# Nanobody substitutions against YhbY

The target is the ribosome assembly RNA-binding protein YhbY from Legionellales.

Target sequence: MNKEQLLQLKKNAHHLKPVILIGQKGLSDAVMNETDVALNAHECIKVKVSGCERDERPMIINTLCESLNATLIDTIGHIAVIYRKNDKKSR

Starting nanobody, numbered sequentially along the chain: QVQLQESGGGLVQPGGSLRLSCAASGLISSIRIMGWFRQAPGKEREFVAMIPTRVSSTDYADSVKGRFTISRDNGKNTVYLQMDSLKPEDTAVYYCAAAPVVYASYRRPERYDSWGQGTQVTVSS

Predicted structure:
Amino acid sequence: MNKEQLLQLKKNAHHLKPVILIGQKGLSDAVMNETDVALNAHECIKVKVSGCERDERPMIINTLCESLNATLIDTIGHIAVIYRKNDKKSR
Amino acid sequence: QVQLQESGGGLVQPGGSLRLSCAASGLISSIRIMGWFRQAPGKEREFVAMIPTRVSSTDYADSVKGRFTISRDNGKNTVYLQMDSLKPEDTAVYYCAAAPVVYASYRRPERYDSWGQGTQVTVSS
Repeated sequence: MNKEQLLQLKKNAHHLKPVILIGQKGLSDAVMNETDVALNAHECIKVKVSGCERDERPMIINTLCESLNATLIDTIGHIAVIYRKNDKKSR
Repeated sequence: QVQLQESGGGLVQPGGSLRLSCAASGLISSIRIMGWFRQAPGKEREFVAMIPTRVSSTDYADSVKGRFTISRDNGKNTVYLQMDSLKPEDTAVYYCAAAPVVYASYRRPERYDSWGQGTQVTVSS
């Protein structure tokens, strides 16, 4: 992803709602599947991470992104904006 | 069932290095995260480092950042802790741990289901 694409995704992210909530149970199979489905449907989604300390949150987000082949676009407090292109949806 | 076996502990001078190994066996396909914890006499078991099994992300306790490196082999069933620039404060029993989920609070020992028996690391002049 180039810098221009990243900037455009950040601009559009302001209008997104949190779609995925990650709580105390962390990156369970259910959360991973739900996030995968949401990325397929929307490509760019908000994820809210709770149930951890402030210094654990970046690692949870990075692990989620690597596991799902998604890109971290931005973070705002407990909210991460993540992106994965769906070739069947976006042409 | 997952079994964990640590090795590589010992006595070393301040500023020295050690490399710990943790071999996992049994139902290793269920493991999603492995980590290292340590416990000094009279203290609670504390987080040192972690590595999820399917990604390259790693995390470290602030007290060891820049000095310790967690890594894994190609088969992902052995995890290493390279400990450099060792200090007397690093003296502890080091435990390997594993869990089937990357819990949000992965620095807490209660989030890990499997534990090794521990290996002693002593840093003294």

All structures and binding effects here are computed, and however plausible they seem, none has been measured.

## Candidate 1

What does V55N + R107Y do to the starting nanobody, our first template?

Prediction: Binding is sharply reduced, and the candidate cannot be placed reliably on the target. In the template, Val55 of CDR2 rests against the target's Glu66 and Ser67, while Arg107 of CDR3 forms a salt bridge with the target's Asp55. Tyrosine cannot supply that charge, and asparagine makes a nonpolar contact polar. Either could be responsible.

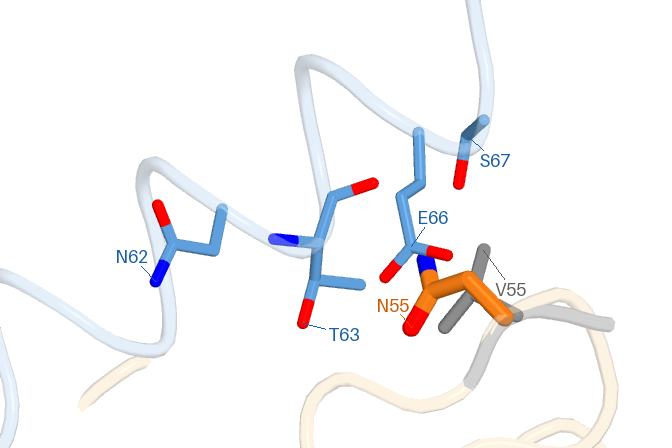
V55N overlaid on the template's pose near target Glu66 and Ser67, with the old side chain gray, the new one orange and target residues blue. The close-ups each come from a single predicted structure, whose polar contacts are dashed; the discussion ignores those that don't recur across predictions.

## Candidate 2

How does V101N + R107K compare with the template?

Prediction: Binding is essentially unchanged, so the template stays. Lys107 preserves the salt bridge to the target's Asp55. In CDR3, Val101 only grazed the target, whereas Asn101 hydrogen-bonds to the backbone of target Lys25 and Ser28. Nanobody Arg32 also gains a salt bridge to target Asp29. These extra polar contacts bring no net gain, perhaps because they replace equally good bonds to water.

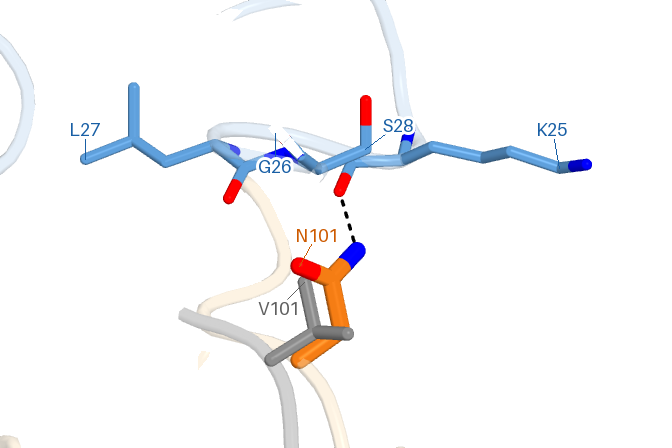
V101N beside the target loop from Lys25 to Ser28.

## Candidate 3

What follows from placing two histidines in CDR3 with S105H + Y106H?

Prediction: Binding is greatly reduced, with no dependable model of the complex. The template's Ser105 makes little contact, but its Tyr106 lies against Glu56, Met59 and Ile60 of a target helix. Histidine is smaller and more polar than tyrosine and may cover that patch poorly, although added bulk at 105 could also matter.

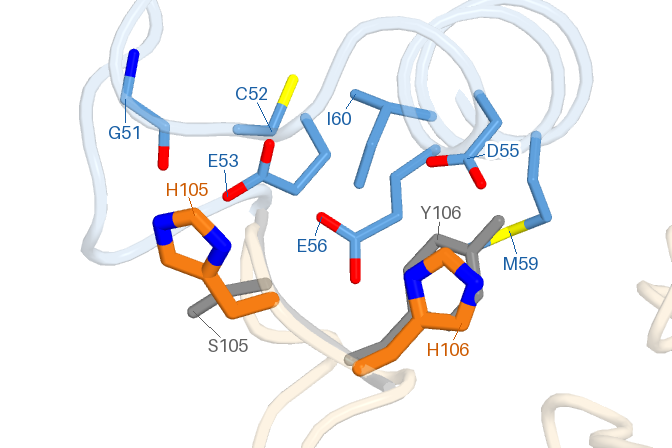
S105H + Y106H near target Cys52, Glu56, Met59 and Ile60.

## Candidate 4

How does the nanobody respond to V55R + Y103W?

Prediction: A large reduction in binding leaves its placement uncertain. The template's Val55 sits by the target's Glu66, and its Tyr103, in CDR3, leans on the target's Lys25. Arginine might seem a good partner for the glutamate, and tryptophan keeps an aromatic ring, but both are larger than what they replace and may fit badly.

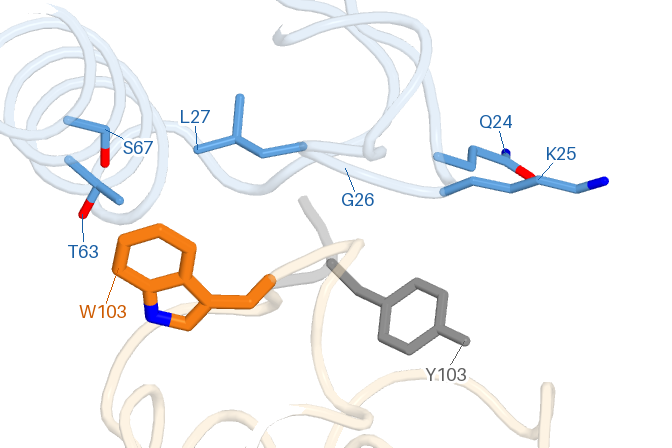
Y103W with target Gln24, Lys25, Gly26 and Leu27.

## Candidate 5

What is the effect of S57T + Y106D?

Prediction: Binding is heavily reduced, and no trustworthy arrangement emerges. The template's Ser57, in CDR2, touches target Met59 and hydrogen-bonds to target Glu66, and threonine keeps its hydroxyl. Asp106 is the likelier culprit, since it removes the ring from the target's Met59 and Ile60 and brings negative charge toward the target's Asp55 and Glu56.

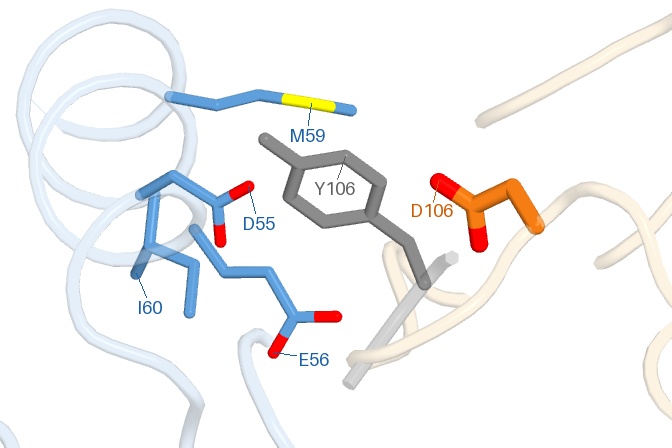
Y106D near target Asp55, Glu56, Met59 and Ile60.

## Candidate 6

What happens with S57A + Y106K?

Prediction: Here too binding is strongly reduced, and the complex is unresolved. Lys106 could complement the target's Asp55 and Glu56, but a flexible, charged chain is probably a poor cover for the target's Met59 and Ile60. Ala57 also lacks the hydroxyl that bonded to target Glu66, so the loss cannot be assigned to one substitution.

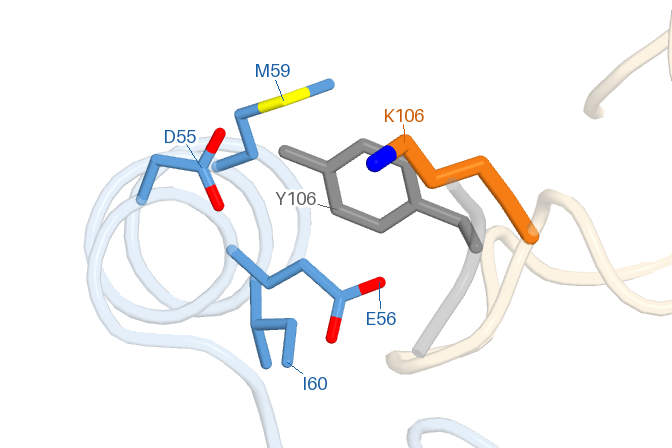
Y106K near target Asp55, Glu56, Met59 and Ile60.

## Candidate 7

How do the CDR2 substitutions P52T + V55L fare?

Prediction: They leave binding much reduced, without a credible bound position. The template's Pro52 meets target Thr63, and its Val55 meets target Glu66 and Ser67. Threonine adds polarity and releases proline's constraint on the backbone, while leucine is longer than valine and branches differently. Either might unsettle the loop's fit against the target helix.

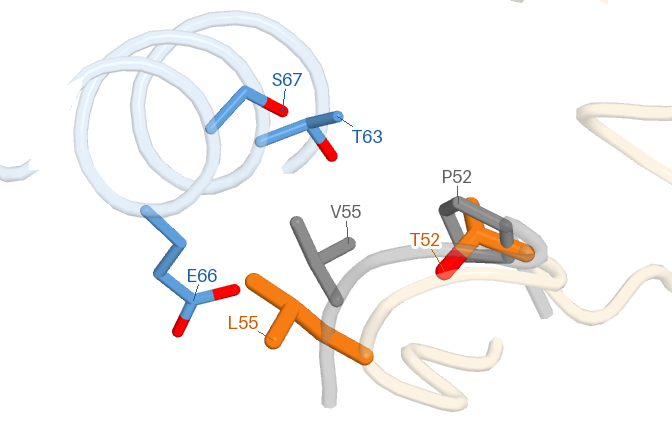
P52T + V55L beside target Thr63, Glu66 and Ser67.

## Candidate 8

Where does S56A + S105T leave the design?

Prediction: Binding is reduced. The template's Ser56, in CDR2, hydrogen-bonds to the target's Glu66 through both backbone and side chain, whereas Ala56 only brushes it. Thr105 gains contact with the target's Cys52, but the pair still loses ground. The lost bonds are the likely reason, since a hydroxyl and a backbone amide together suit a carboxylate well.

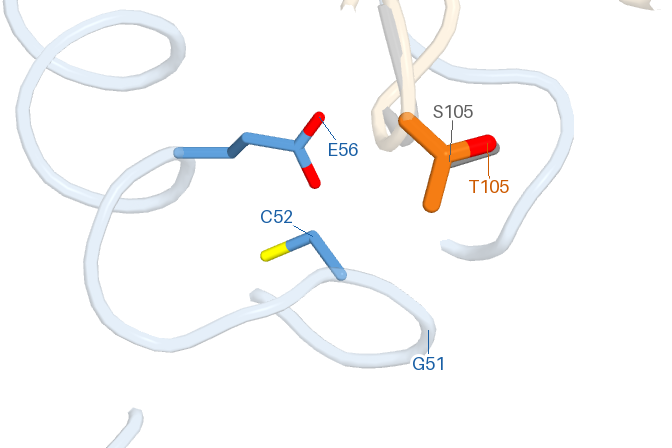
S105T near target Gly51, Cys52 and Glu56.

## Candidate 9

What comes of V55K + T58Y in CDR2?

Prediction: The result is reduced binding. Lys55 touches the target's Glu66 without forming a salt bridge and gives up valine's contact with target Ser67. Tyr58, like the threonine before it, scarcely reaches target Met59. Nanobody Ser57 also loses its backbone bond to target Glu66, and nanobody Asp59 leaves target Met59, suggesting that the loop sits less snugly.

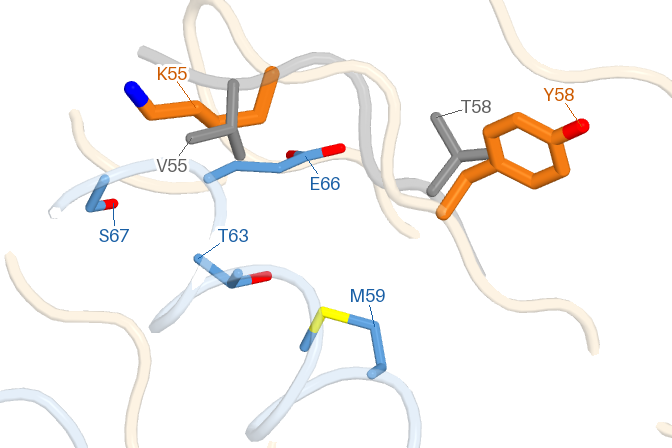
V55K + T58Y with target Met59, Thr63, Glu66 and Ser67.

## Candidate 10

What does replacing two CDR3 tyrosines through Y103N + Y106R do?

Prediction: Binding is severely reduced, and the model gives no reliable interface. Both rings are removed, one from target Lys25 and the other from target Glu56, Met59 and Ile60. Every candidate so far with a polar or charged replacement at 106 has fared badly, which suggests a need for hydrophobic surface there, though each carried a second substitution.

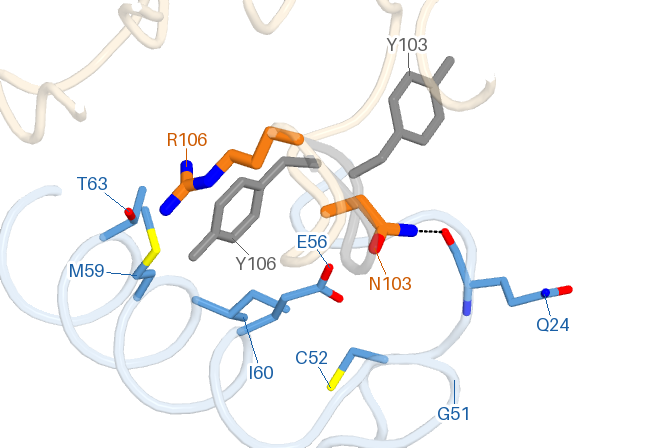
Y103N + Y106R with target Gln24, Glu56, Met59 and Ile60.

## Candidate 11

How does R32K + A104P affect the complex?

Prediction: Binding is improved, and this candidate becomes the template. Ala104 of CDR3 made only glancing contacts, but Pro104 nestles against the target's Ile22, Val49 and Cys52. Nanobody Val101 and Tyr103 gain contact with target Gly26 and Gln24, respectively, though Tyr106 loses its backbone bond to target Glu56. Lys32, in CDR1, hardly reaches target Asp29. Proline is therefore the likelier contributor, perhaps by filling a small hollow and stiffening the loop.

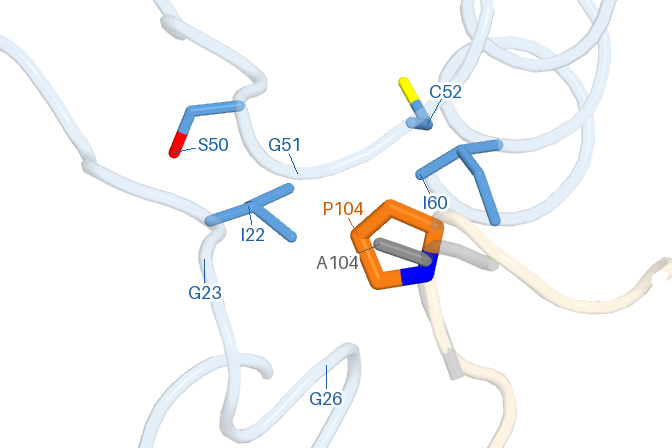
A104P among target Ile22, Gly23, Gly51, Cys52 and Ile60.

## Candidate 12

What does the new template make of V102W + P104L?

Prediction: Its binding is drastically reduced, and no convincing complex forms. The template's Val102, in CDR3, lies against the target's Leu27, and their backbones share a hydrogen bond. Tryptophan may be too bulky to allow that approach, while Leu104 may overfill the space that proline occupies.

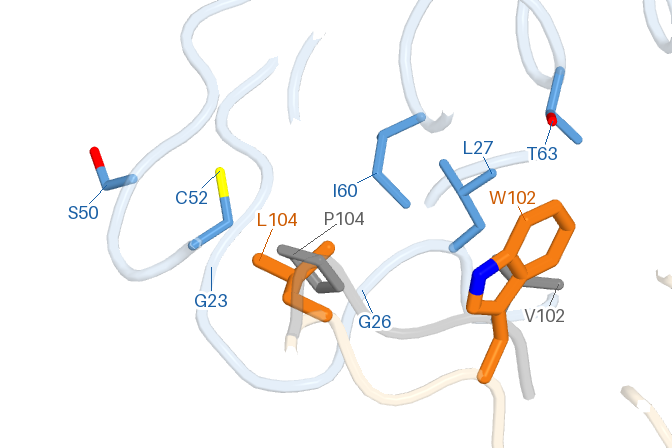
V102W + P104L with target Gly23, Leu27, Cys52 and Ile60.

## Candidate 13

What is the outcome of P52V + S56T in CDR2?

Prediction: The pair gives improved binding and is carried forward. Val52 sits against the target's Thr63, which Pro52 only skims in the current template. Thr56 keeps serine's hydrogen bonds to target Glu66 and adds close contact, plausibly through its methyl group. Nanobody Ser57 trades its bonds to target Glu66 for one to Thr63, and nanobody Asp59 leaves target Met59. Either substitution, or both, may explain the gain.

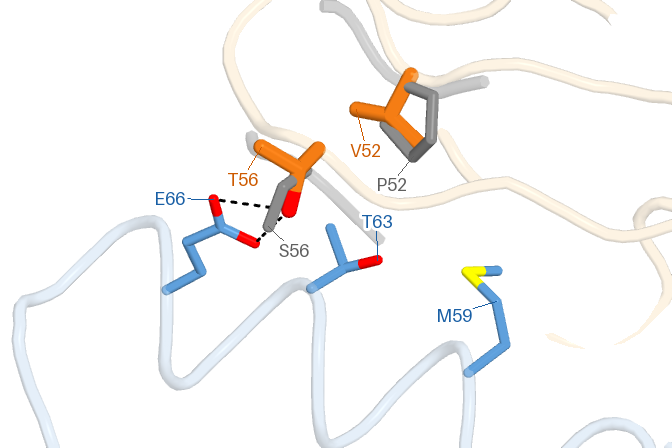
P52V + S56T beside target Met59, Thr63 and Glu66.

## Candidate 14

How does V102P + R107N perform?

Prediction: Binding is reduced by a wide margin, and the nanobody's position becomes uncertain. Proline has no backbone amide hydrogen and restricts the chain's shape, so it may disrupt the backbone pairing of Val102 with the target's Leu27. Asn107 is short and neutral and cannot reproduce arginine's salt bridge to the target's Asp55.

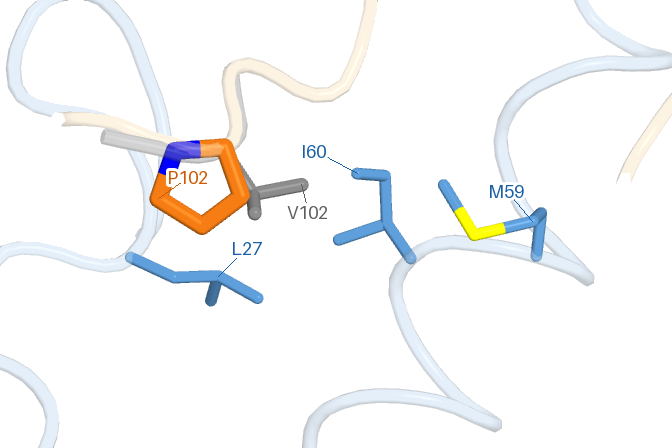
V102P overlaid on the template's pose near target Leu27, Met59 and Ile60.

## Candidate 15

What changes with T56E + P104T?

Prediction: This candidate shows reduced binding. Glu56 of the nanobody loses threonine's hydrogen bonds to the target's Glu66, and the two like charges probably repel. Thr104 bonds to the backbone of target Gly23 and Gly51 but gives up proline's contact with target Val49. Nanobody Val101 and Tyr103 also lose their contacts with target Gly26 and Gln24, respectively.

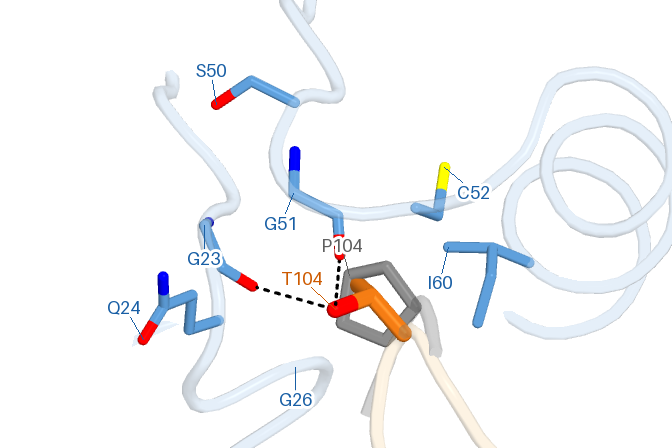
P104T near target Gly23, Ser50, Gly51 and Cys52.

## Candidate 16

How does S105I + Y106F measure up to the template?

Prediction: Binding is greatly reduced. Phe106 stays against the target's Glu56 and Met59 but loses Ile60, and both new residues bond to target Glu56 through their backbones. Nanobody Pro104 shifts from target Val49 toward Gln24, Gly26 and Gly51, and nanobody Arg107 loses its backbone bond to target Glu56. These modest changes do not explain so large a drop.

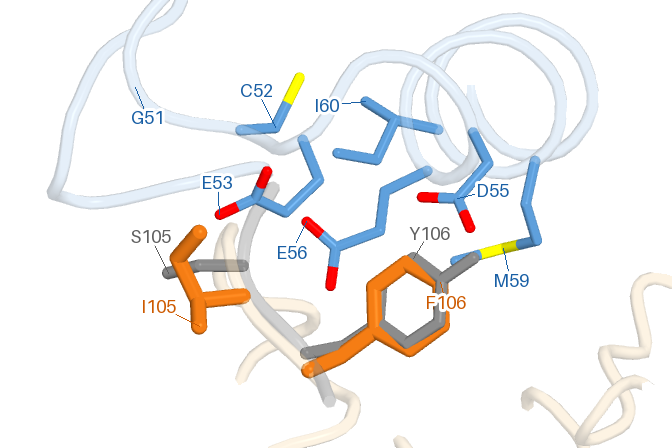
S105I + Y106F near target Cys52, Glu56, Met59 and Ile60.

## Candidate 17

And what of S105L + Y106F?

Prediction: Binding is about unchanged, and the template is kept. Leu105 rests against the target's Cys52 and Glu53, contacts that isoleucine did not make, while Phe106 again covers target Glu56 and Met59. Only position 105 differs from the previous candidate, so leucine clearly suits it better here, possibly because isoleucine branches right beside the backbone. The hydroxyl of Tyr106 appears dispensable, at least alongside Leu105.

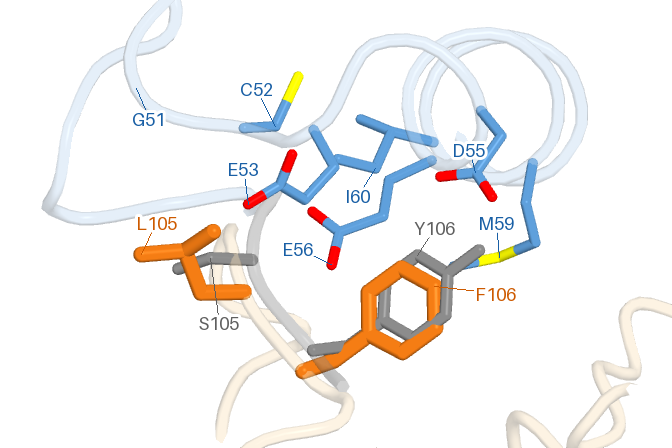
S105L + Y106F near target Cys52, Glu53, Glu56 and Met59.

## Candidate 18

What results from V52T + V101L?

Prediction: Binding ends up reduced. Thr52 resembles valine in shape but is more polar, and it makes only faint contact with the target's Thr63. Leu101 touches target Lys25 instead of Gly26. Nanobody Thr56, although not substituted, loses its whole hold on target Glu66. That indirect loss may be the main cost, perhaps because position 52 helps to seat CDR2.

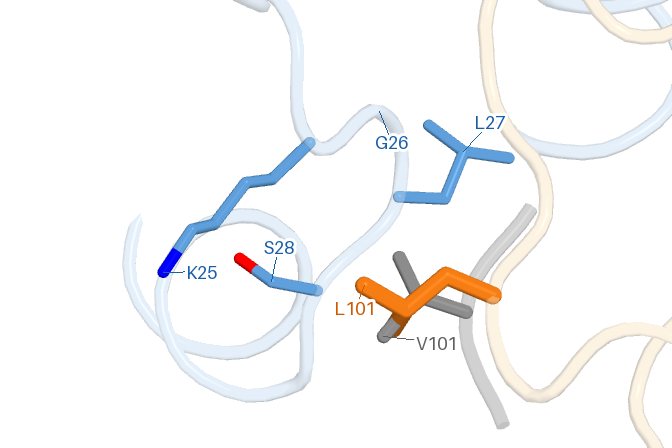
V101L beside the target loop from Lys25 to Ser28.

## Candidate 19

What does S57P + Y103R do?

Prediction: Binding is improved, making this the new template. Pro57 gives up serine's hydrogen bond to target Thr63 but lies against Met59, Asn62 and Thr63 along the target helix. Arg103 loses tyrosine's contact with target Lys25, keeps Gly26 and hydrogen-bonds to the backbone of Gln24. Nanobody Pro104 exchanges target Val49 for Ile60, and a backbone bond to target Glu56 is gained by nanobody Ser105 and lost by Arg107. A firmer CDR2 and the arginine's reach could both contribute.

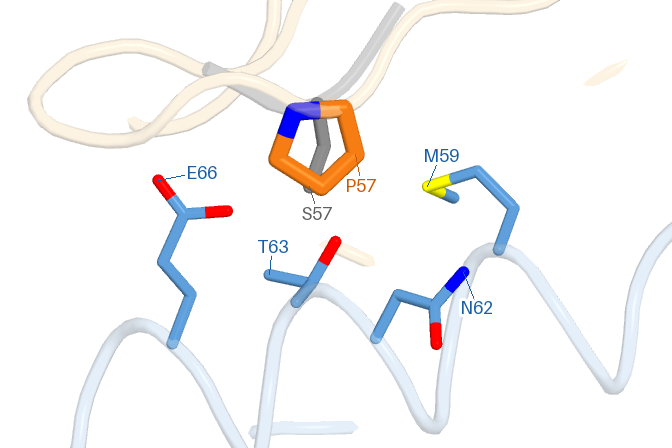
S57P against target Met59, Asn62, Thr63 and Glu66.

## The resulting design

Candidate 19 is the best overall and carries R32K + P52V + S56T + S57P + Y103R + A104P. Its predicted binding is greatly improved over the start, with moderate confidence in the modelled interface.

Final sequence: QVQLQESGGGLVQPGGSLRLSCAASGLISSIKIMGWFRQAPGKEREFVAMIVTRVTPTDYADSVKGRFTISRDNGKNTVYLQMDSLKPEDTAVYYCAAAPVVRPSYRRPERYDSWGQGTQVTVSS

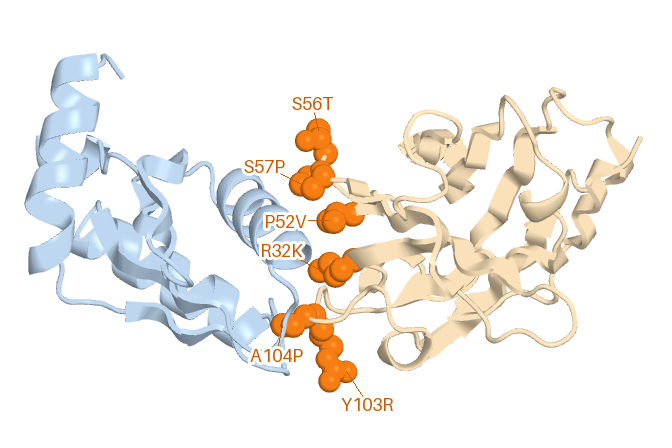
The whole final complex, with the target pale blue, the nanobody pale orange and side chains that differ from the start as orange spheres.

## What this target wants

Substitutions came in pairs, so preferences at single positions are mostly inferences. In CDR2, which lies along the target helix from Met59 to Glu66, the predictions favor compact side chains: valine at 52 and 55, a hydroxyl at 56 to bond with target Glu66, and proline at 57. The nanobody's unchanged Met50 adds contact with target Met59.

In CDR3, they favor Val102 paired with the backbone of target Leu27, Arg103 reaching the backbone of target Gln24, and a compact proline at 104 between the target's loops. Position 105 accommodates serine or leucine, and 106 appears to need a large hydrophobic ring against target Glu56 and Met59. Keeping a positive charge at 107, near target Asp55, looks prudent, although that residue is not among the final model's main contacts.

The predictions argue against polar or charged replacements for Tyr106, extra bulk at 102 or 104, proline at 102, isoleucine at 105, threonine at 52, and alanine or glutamate at 56. Every candidate that replaced Val55 also had reduced predicted binding. Overall, the models favor a close fit that preserves the hydrogen bonds to the target's Leu27 and Glu66.